Tuning an antibody against a Hyphomicrobiales DNA-binding protein

The target is a DNA-binding protein from Hyphomicrobiales, or possibly one domain of it. The site spans two helices and their adjoining loops, with hydrophobic side chains bordered by charged ones. Every structure and outcome here is a model's prediction, not an experimental measurement.

Target sequence: MHSVEYVRRRQAAEHLRAKFGVGSPATLAKLATLGGGPIYQKLGRIPVYRFEDLDRWAVAKIGPAQKSSSEMASQSLLNEGTASR

Starting antibody Fv: VH: EVQLVQSGAEVKKPGESLKISCKGSGYSFTSSGIGWVRQMPGKGLEWMGIIFPYNSETRYSPSFQGQVTISADKSISTAYLQWSSLKASDTAMYYCARIVLGIGRPAEVIWGQGTMVTVSS VL: DIQMTQSPSTLSASVGDRVTITCRASQSVGNFLAWYQQRPGKAPKLLIYKASNLQSGVPSRFSGSGSGTEFTLTISSLQPDDFATYYCQHIDPWEWHFTFGQGTKVEIK

Structure prediction before any mutation:
Amino acid sequence: MHSVEYVRRRQAAEHLRAKFGVGSPATLAKLATLGGGPIYQKLGRIPVYRFEDLDRWAVAKIGPAQKSSSEMASQSLLNEGTASR
Amino acid sequence: EVQLVQSGAEVKKPGESLKISCKGSGYSFTSSGIGWVRQMPGKGLEWMGIIFPYNSETRYSPSFQGQVTISADKSISTAYLQWSSLKASDTAMYYCARIVLGIGRPAEVIWGQGTMVTVSS
Amino acid sequence: DIQMTQSPSTLSASVGDRVTITCRASQSVGNFLAWYQQRPGKAPKLLIYKASNLQSGVPSRFSGSGSGTEFTLTISSLQPDDFATYYCQHIDPWEWHFTFGQGTKVEIK
């Protein structure tokens, strides 16, 4: 019943910045290469993101008191791990 | 300097419409949410809802869904709270707030000065 | 929805006193809890975010503790500027729904 909206990296970064105060197209590009970023898909060669996956990634990073980076990585098994910069 | 400046106090009668404003300056208006909080005279703070101006996504508290309209015009860096038909129980102070939940950094919450709305029969 | 209950509702204290305000959530909220101060006629001011982190510019006599369902705001030595109403607030980052406690008014004894 929900509509699925995909956005390119610039809009994805704008979304993360407006809600969570982090993210830039460069940061998302780096995370796509290194891992630890939001889940994305490709339309041809273009990375695309769902708002829901962006929010899931961001909330996992600010969530309840964290015990370790492995807990963050476990929560984001649907996307890249949460290894911090 | 980041500021939110709200429109002036309003005195209205039941059944009248009203639209109050919250203008942001000193930052990119699309870089945050704008939340609205009601405070009835002598009472506590109540969350009403939030808008994200970059895409107009809006979330309402269940208590206020269908009772008010939250909107924004990002071309003039302004958010709005609107009633189609005021009730006496709408008499309150209304605050807007610039809100960003932080990741690896502090949350950012900047408040407007408040708009007093008085609805008297 | 999650309900936030503060105690006490009103507290009388003298300058220099240690003041403790408690906030209880109806279900676990992890550390998604903030504390606000509101002086009469003024907008609220954020004191504590994520249960225990002091906001920039807030005096170190303020501290927050707790997680899950029970949280405490402590003022280690009450100052004249601290006579105000204090609110806890739950933050739901998925729904962007924030729930305030009913408030605790700290009055001069």

HC and LC mark the binder's heavy and light chains, each numbered sequentially rather than by an antibody scheme. Residues without a chain label belong to the target.

Initially, HC Val100, HC Leu101 and HC Ile103 of CDR-H3 gather around Phe20. In CDR-H2, HC Phe52 and HC Glu57 meet Lys19, while HC Tyr54 lies against Glu14, His15 and Ala18. The light chain covers Asp55, Arg56, Val59 and Ile62. Each round adds two mutations to the incumbent, the best design so far, so the outcome belongs to the pair.

1. Are HC I103M and LC W94K predicted to be deleterious to binding? Result: yes, deleterious, and the starting design stays. HC Ile103 nestles among Phe20, Val22, Ala58 and Lys61. Methionine keeps much of that packing but loses the backbone hydrogen bond to Phe20, and HC Leu101 loses its own to Lys19. In CDR-L3, LC Trp94 covers Asp55, Arg56 and Val59, whereas lysine only grazes Val59. A thin, charged chain is probably a poor substitute for a broad ring.

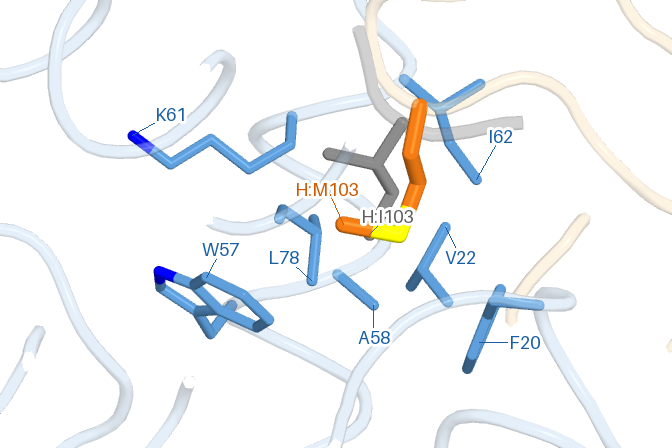
HC I103M near target Phe20, Val22, Ala58 and Ile62, with the old side chain (gray) overlaid on the new (orange) and target residues in blue. Only one of the repeated predictions is pictured each time, with dashes for its possible hydrogen bonds; the text follows the consensus of the predictions, so the two can differ.

2. HC I103N with LC F32Y: keep or toss, binding-wise? Result: toss; predicted binding worsens sharply. The variant cannot be placed reliably on the target, so its contacts are unknown. Asparagine would bring a polar amide into the greasy patch by Phe20 and Val22. Tyrosine adds a hydroxyl to the CDR-L1 ring that rests on Ile62. Burying either group without a partner could be costly.

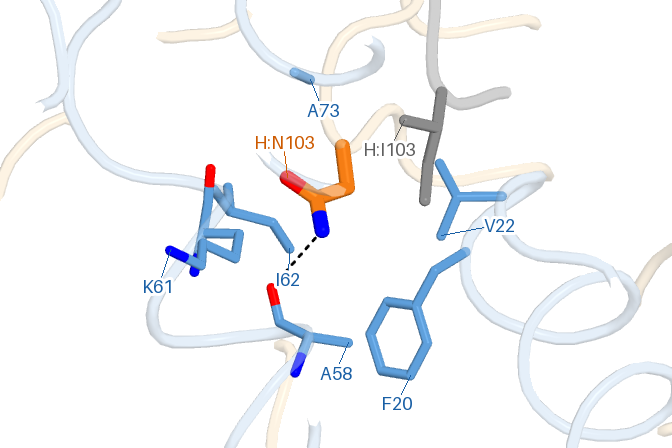
HC I103N with target Phe20, Val22, Ala58 and Lys61.

3. True or false: HC G33W and LC K50E are expected to cost the binder some binding. Result: true, a great deal is lost in the prediction. HC Gly33 in CDR-H1 only brushes Ala18, as LC Lys50 in CDR-L2 does Ile62, and no dependable complex emerges after the change. Such faint contacts explain little, though tryptophan may not fit where glycine sits.

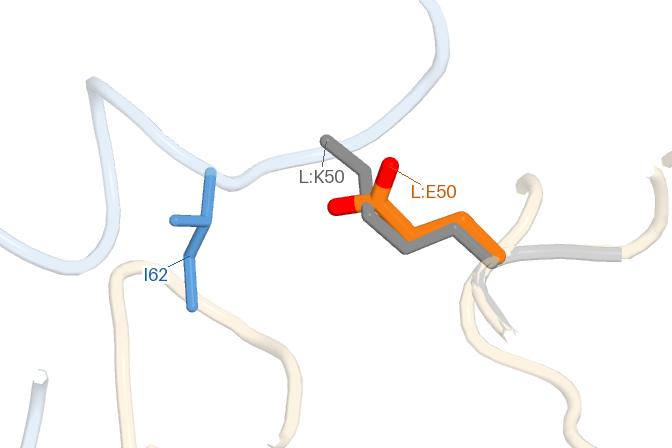
LC K50E, overlaid on the incumbent's pose, with target Ile62.

4. Do the predictions support taking HC L101R and HC R105K into affinity maturation? Result: no; they seem to undermine binding badly. HC Leu101 leans on Phe20 and shares a backbone hydrogen bond with Lys19, while HC Arg105 bonds to the Gly21 backbone. The variant's position is uncertain. Plausibly, a charge is unwelcome beside Phe20, and lysine cannot reproduce arginine's reach.

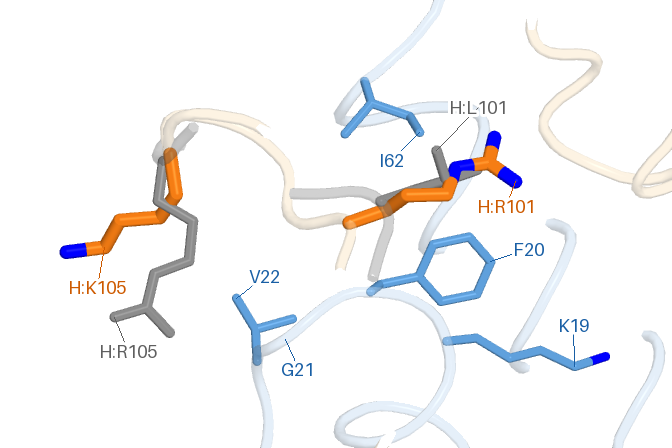
HC L101R and HC R105K, overlaid on the incumbent's pose, with target Lys19, Phe20 and Gly21.

5. Assume HC S32M and HC L101M are introduced. Is binding predicted to drop? Result: yes, steeply, and no trustworthy arrangement remains. Methionine keeps HC position 101 hydrophobic, but its flexible chain may fit Phe20 less well than branched leucine. HC Ser32 in CDR-H1 hardly reaches Ala18, and a longer residue there could disturb its own loop.

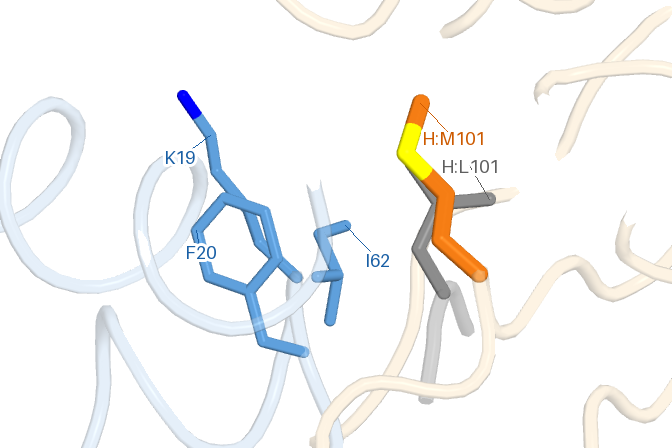
HC L101M, overlaid on the incumbent's pose, with target Lys19, Phe20 and Ile62.

6. Would HC N55L and LC W96M strengthen the binder's modelled grip? Result: no, they greatly weaken it, leaving the binding mode unresolved. HC Asn55 in CDR-H2 is peripheral, but LC Trp96 in CDR-L3 presses against both Lys19 and Phe20. Methionine lacks that wide aromatic face, which is a plausible source of the loss.

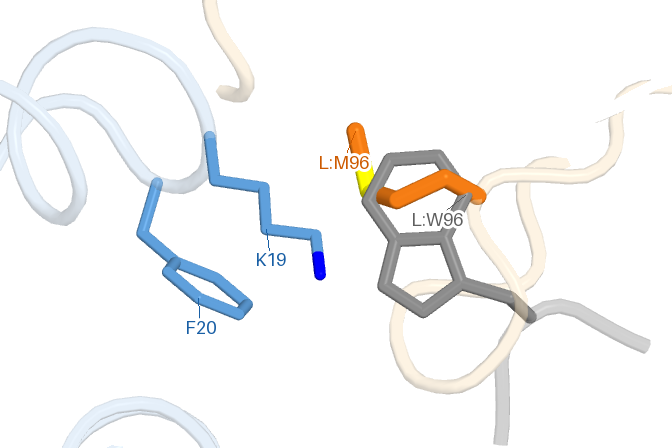
LC W96M with target Lys19 and Phe20.

7. Are HC N55S and LC G30R deleterious to predicted binding? Result: yes, severely. HC Asn55 scarcely meets target Phe51, LC Gly30 in CDR-L1 has no lasting contact, and the variant finds no convincing placement. The contacts do not explain this. Asparagine and glycine often support tight turns, so loop shape may be involved.

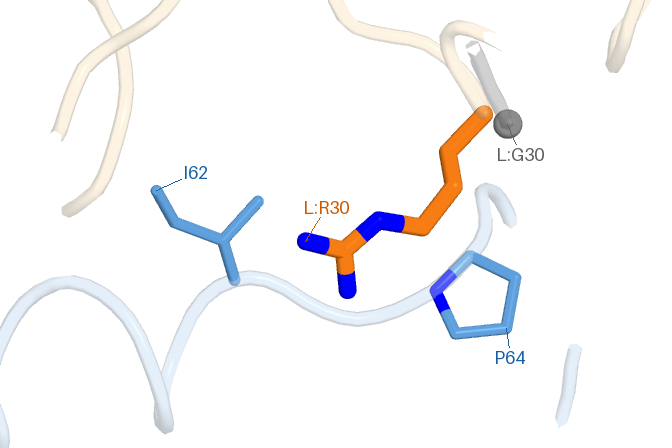
LC G30R with target Ile62 and Pro64.

8. HC G104N with LC E95K: keep or toss? Result: keep; predicted binding improves, and this becomes the incumbent. Glycine at this CDR-H3 position has no consistent contact, while asparagine reaches Gln75. HC Arg105 gives up its hydrogen bond to Gly21. LC position 95 in CDR-L3 has no stable partner before or after. The extended CDR-H3 footprint may help, although the charge reversal could also act indirectly.

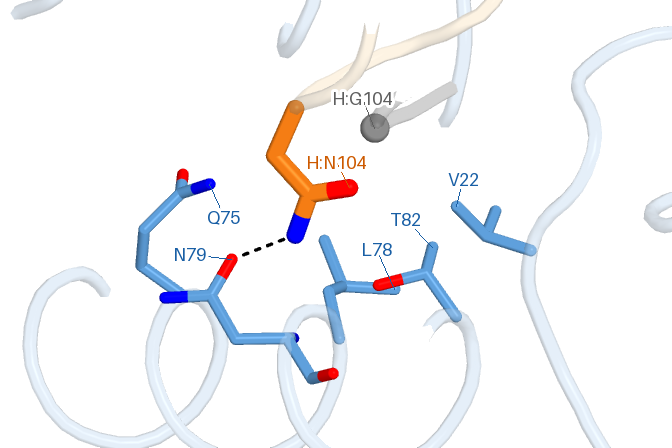
HC G104N with target Val22, Gln75, Leu78 and Asn79.

9. True or false: HC L101P and LC W94F would cost some computed binding. Result: true, much is lost, and the new contacts cannot be read with confidence. Proline constrains the backbone just where HC Leu101 bonds to Lys19 and meets Phe20, so it may distort CDR-H3. Phenylalanine stays aromatic but lacks the polar group of LC Trp94, which in this incumbent lies across Glu52, Asp55, Arg56 and Val59.

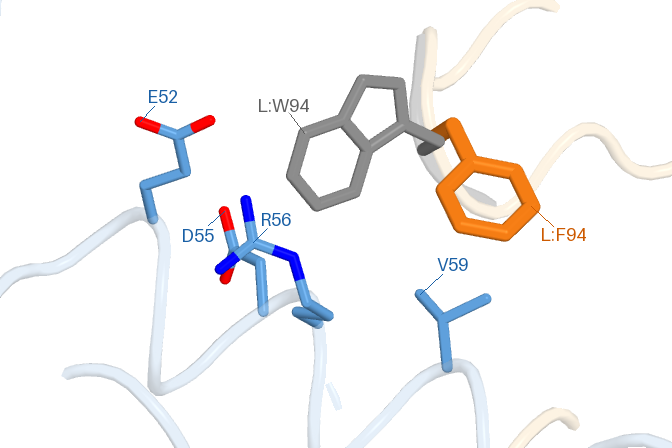
LC W94F, overlaid on the incumbent's pose, with target Glu52, Asp55, Arg56 and Val59.

10. Should LC K50I and LC W94Y go forward into affinity maturation? Result: yes; they seem to boost predicted binding, and both join the incumbent. LC Lys50 by now rests against Ile62, and isoleucine keeps that contact with an uncharged side chain, probably a better match. Tyrosine still covers Asp55, Arg56 and Val59, though no longer Glu52. A ring with a polar tip may suit this partly charged helix face.

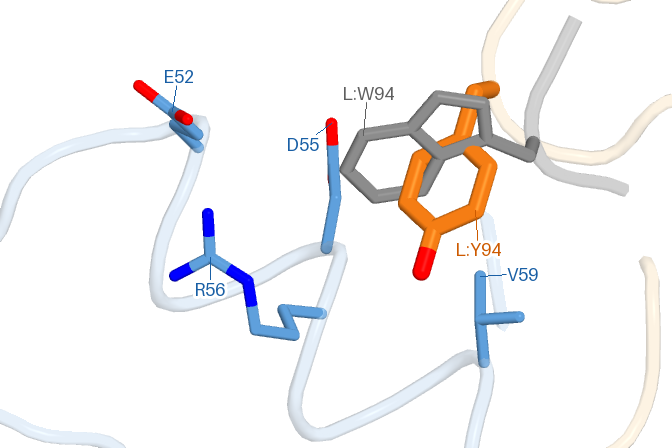
LC W94Y with target Glu52, Asp55, Arg56 and Val59.

11. Suppose HC L101F and HC N104F are introduced. Is binding predicted to drop? Result: yes, it is. HC Phe101 still touches Phe20 and Ile62 but lacks the backbone bond to Lys19. The incumbent's HC Asn104 meets Gln75 and makes backbone bonds to Lys61 and Gly63. Phenylalanine keeps only the Gly63 bond and lies against Lys61 and Ala65. Elsewhere, HC Tyr54 switches its hydrogen bond from His15 to Glu14, and HC Val100 leaves Phe20, suggesting that the added bulk shifts the binder.

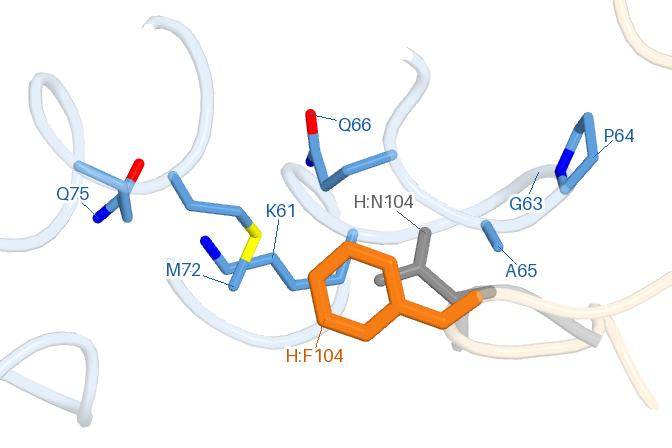
HC N104F with target Lys61, Gly63, Ala65 and Gln75.

12. Would HC R105F and LC Y49N tighten the predicted grip? Result: no, they weaken it. HC Arg105 skims Gly21, Val22, Gly63, Pro64 and Asn79, whereas phenylalanine loses touch with Gly21 and Asn79. The framework residue LC Tyr49 brushes Ile62 and Gly63, and the shorter asparagine holds neither. These light contacts offer only a tentative explanation: reach and polarity may matter along this rim.

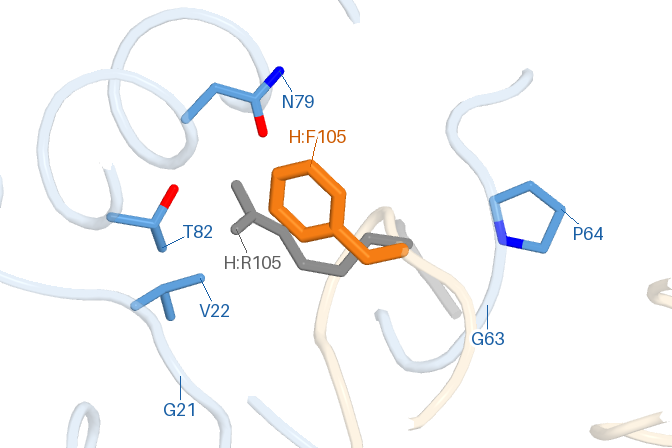
HC R105F with target Gly21, Val22, Gly63, Pro64 and Asn79.

13. Are HC S31R and HC F52L expected to harm binding? Result: yes, the predicted harm is large. In CDR-H1, arginine replaces a small serine and lands against Arg17, bringing two positive charges together. Leucine only grazes Lys19, which HC Phe52 covers. The salt bridge from HC Glu57 to Lys19 also disappears, as does the hold of HC Tyr54 on His15. Both repulsion and a loosened CDR-H2 could contribute.

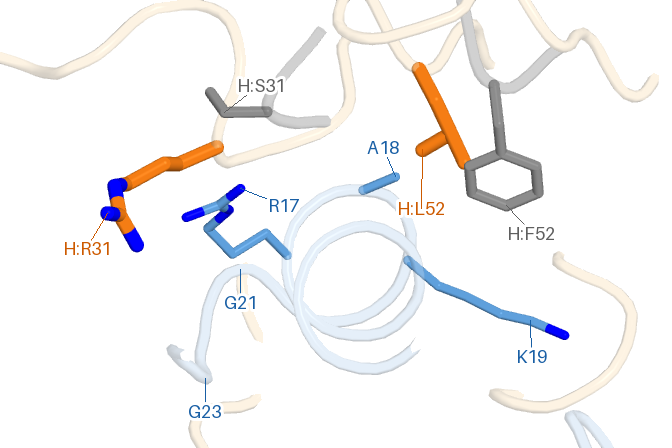
HC S31R and HC F52L with target Arg17, Ala18 and Lys19.

14. HC T30P with LC P93L: keep or toss, binding-wise? Result: toss; computed binding is far worse. Local contacts hardly change, with HC position 30 still skimming Ala18 and LC position 93 still against Val59 and Ile62. Yet HC Tyr54 loses its packing with His15, HC Val100 leaves Phe20, and HC Leu101 loses its bond to Lys19. Adding a proline to CDR-H1 and removing one from CDR-L3 may reshape the loops enough to unsettle their neighbours.

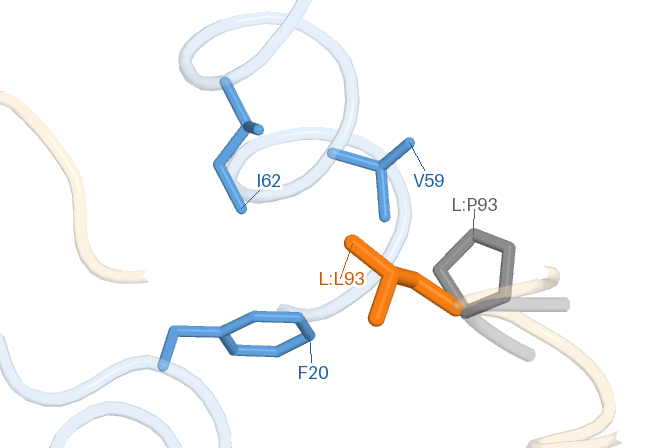
LC P93L with target Phe20, Val59 and Ile62.

15. True or false: HC F52L and HC G102N would forfeit some predicted binding. Result: true, and the loss is large, with no reliable complex to inspect. The ring against Lys19 is removed again. HC Gly102 in CDR-H3 shares a backbone bond with Gly63, and a side chain might hinder that close approach. Both rounds containing HC F52L fare badly, which casts suspicion on it without isolating it.

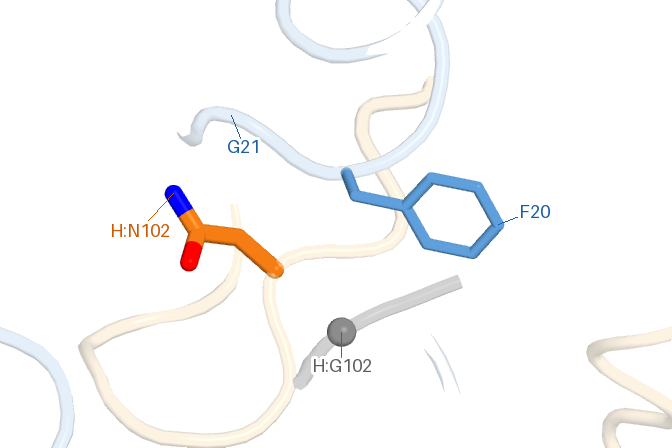
HC G102N with target Phe20 and Gly21.

16. Do HC S28E and HC A107P belong in affinity maturation? Result: yes; they appear to raise modelled binding, and both enter the incumbent. HC Ser28 in CDR-H1 has no regular partner, while glutamate forms a salt bridge with Arg17, the residue that faces a like charge in round 13. Charge pairing is a likely benefit. HC position 107 makes no steady contact either way, though proline might stiffen CDR-H3 usefully.

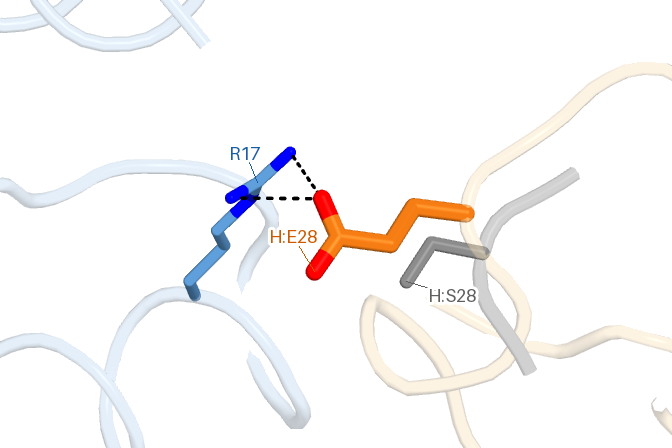
HC S28E with target Arg17.

17. Assume HC L101I and LC Y49R are introduced. Is binding predicted to fall? Result: yes, it falls, and the incumbent stands. Isoleucine preserves leucine's contacts with Lys19, Phe20 and Ile62. LC Tyr49, however, now sits against Gly63, and arginine loses that contact. Also gone are the backbone bonds from HC Asn104 to Lys61 and Gly63, and from HC Arg105 to Gly63. The tyrosine may brace this target loop, or isoleucine's different branching may nudge CDR-H3.

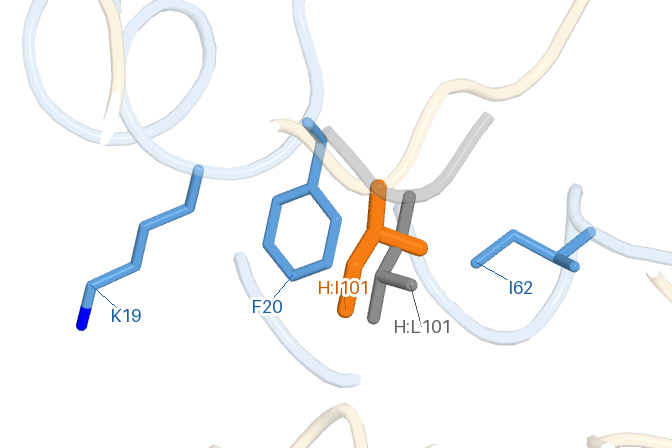
HC L101I with target Lys19, Phe20 and Ile62.

The best design overall comes from round 16 and carries HC S28E, G104N and A107P with LC K50I, W94Y and E95K. It is predicted to bind far better than the start, and its interface is modelled with confidence.

Final sequence: VH: EVQLVQSGAEVKKPGESLKISCKGSGYEFTSSGIGWVRQMPGKGLEWMGIIFPYNSETRYSPSFQGQVTISADKSISTAYLQWSSLKASDTAMYYCARIVLGINRPPEVIWGQGTMVTVSS VL: DIQMTQSPSTLSASVGDRVTITCRASQSVGNFLAWYQQRPGKAPKLLIYIASNLQSGVPSRFSGSGSGTEFTLTISSLQPDDFATYYCQHIDPYKWHFTFGQGTKVEIK

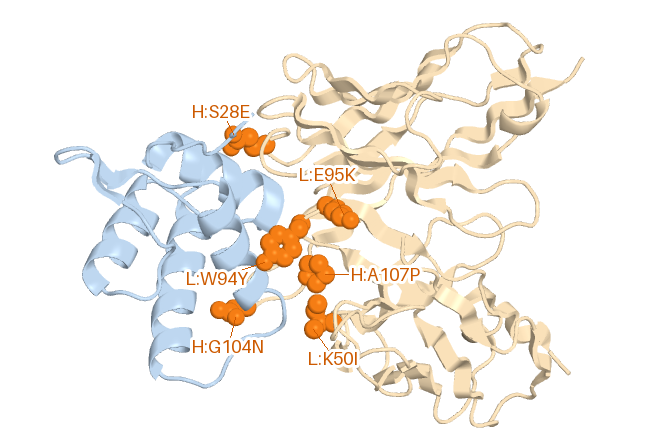
The whole final complex, with the target pale blue, the binder pale orange and the side chains that differ from the start as orange spheres.

What does this target want from a binder? The predictions favor a hydrophobic centre over Phe20, Val22, Ala58 and Ile62, supplied by HC Val100, HC Leu101 and HC Ile103 and flanked by LC Phe32, LC Ile50, LC Pro93 and LC Trp96. Shape seems to count as well as greasiness: every pair that replaces HC Leu101 fares worse, although none tests it alone.

Around that centre, they favor aromatic rings and complementary charges. Lys19 takes the ring of HC Phe52 and the acid of HC Glu57, His15 takes HC Tyr54, and Arg17 pairs with HC Glu28. The face formed by Asp55, Arg56 and Val59 suits a ring with a polar group, such as LC Tyr94. At the rim, HC Asn104 and HC Arg105 bond to the Gly63 backbone and make hydrogen bonds with Gln75 and Asn79 respectively, with LC Tyr49 alongside.

With the caution that all mutations come in pairs, the predictions disfavor polar or charged side chains beside Phe20, a positive charge next to Arg17, and replacing interface rings with non-aromatic residues. They also disfavor changes that break the backbone bond between HC Leu101 and Lys19, even when the mutated residues keep their own packing.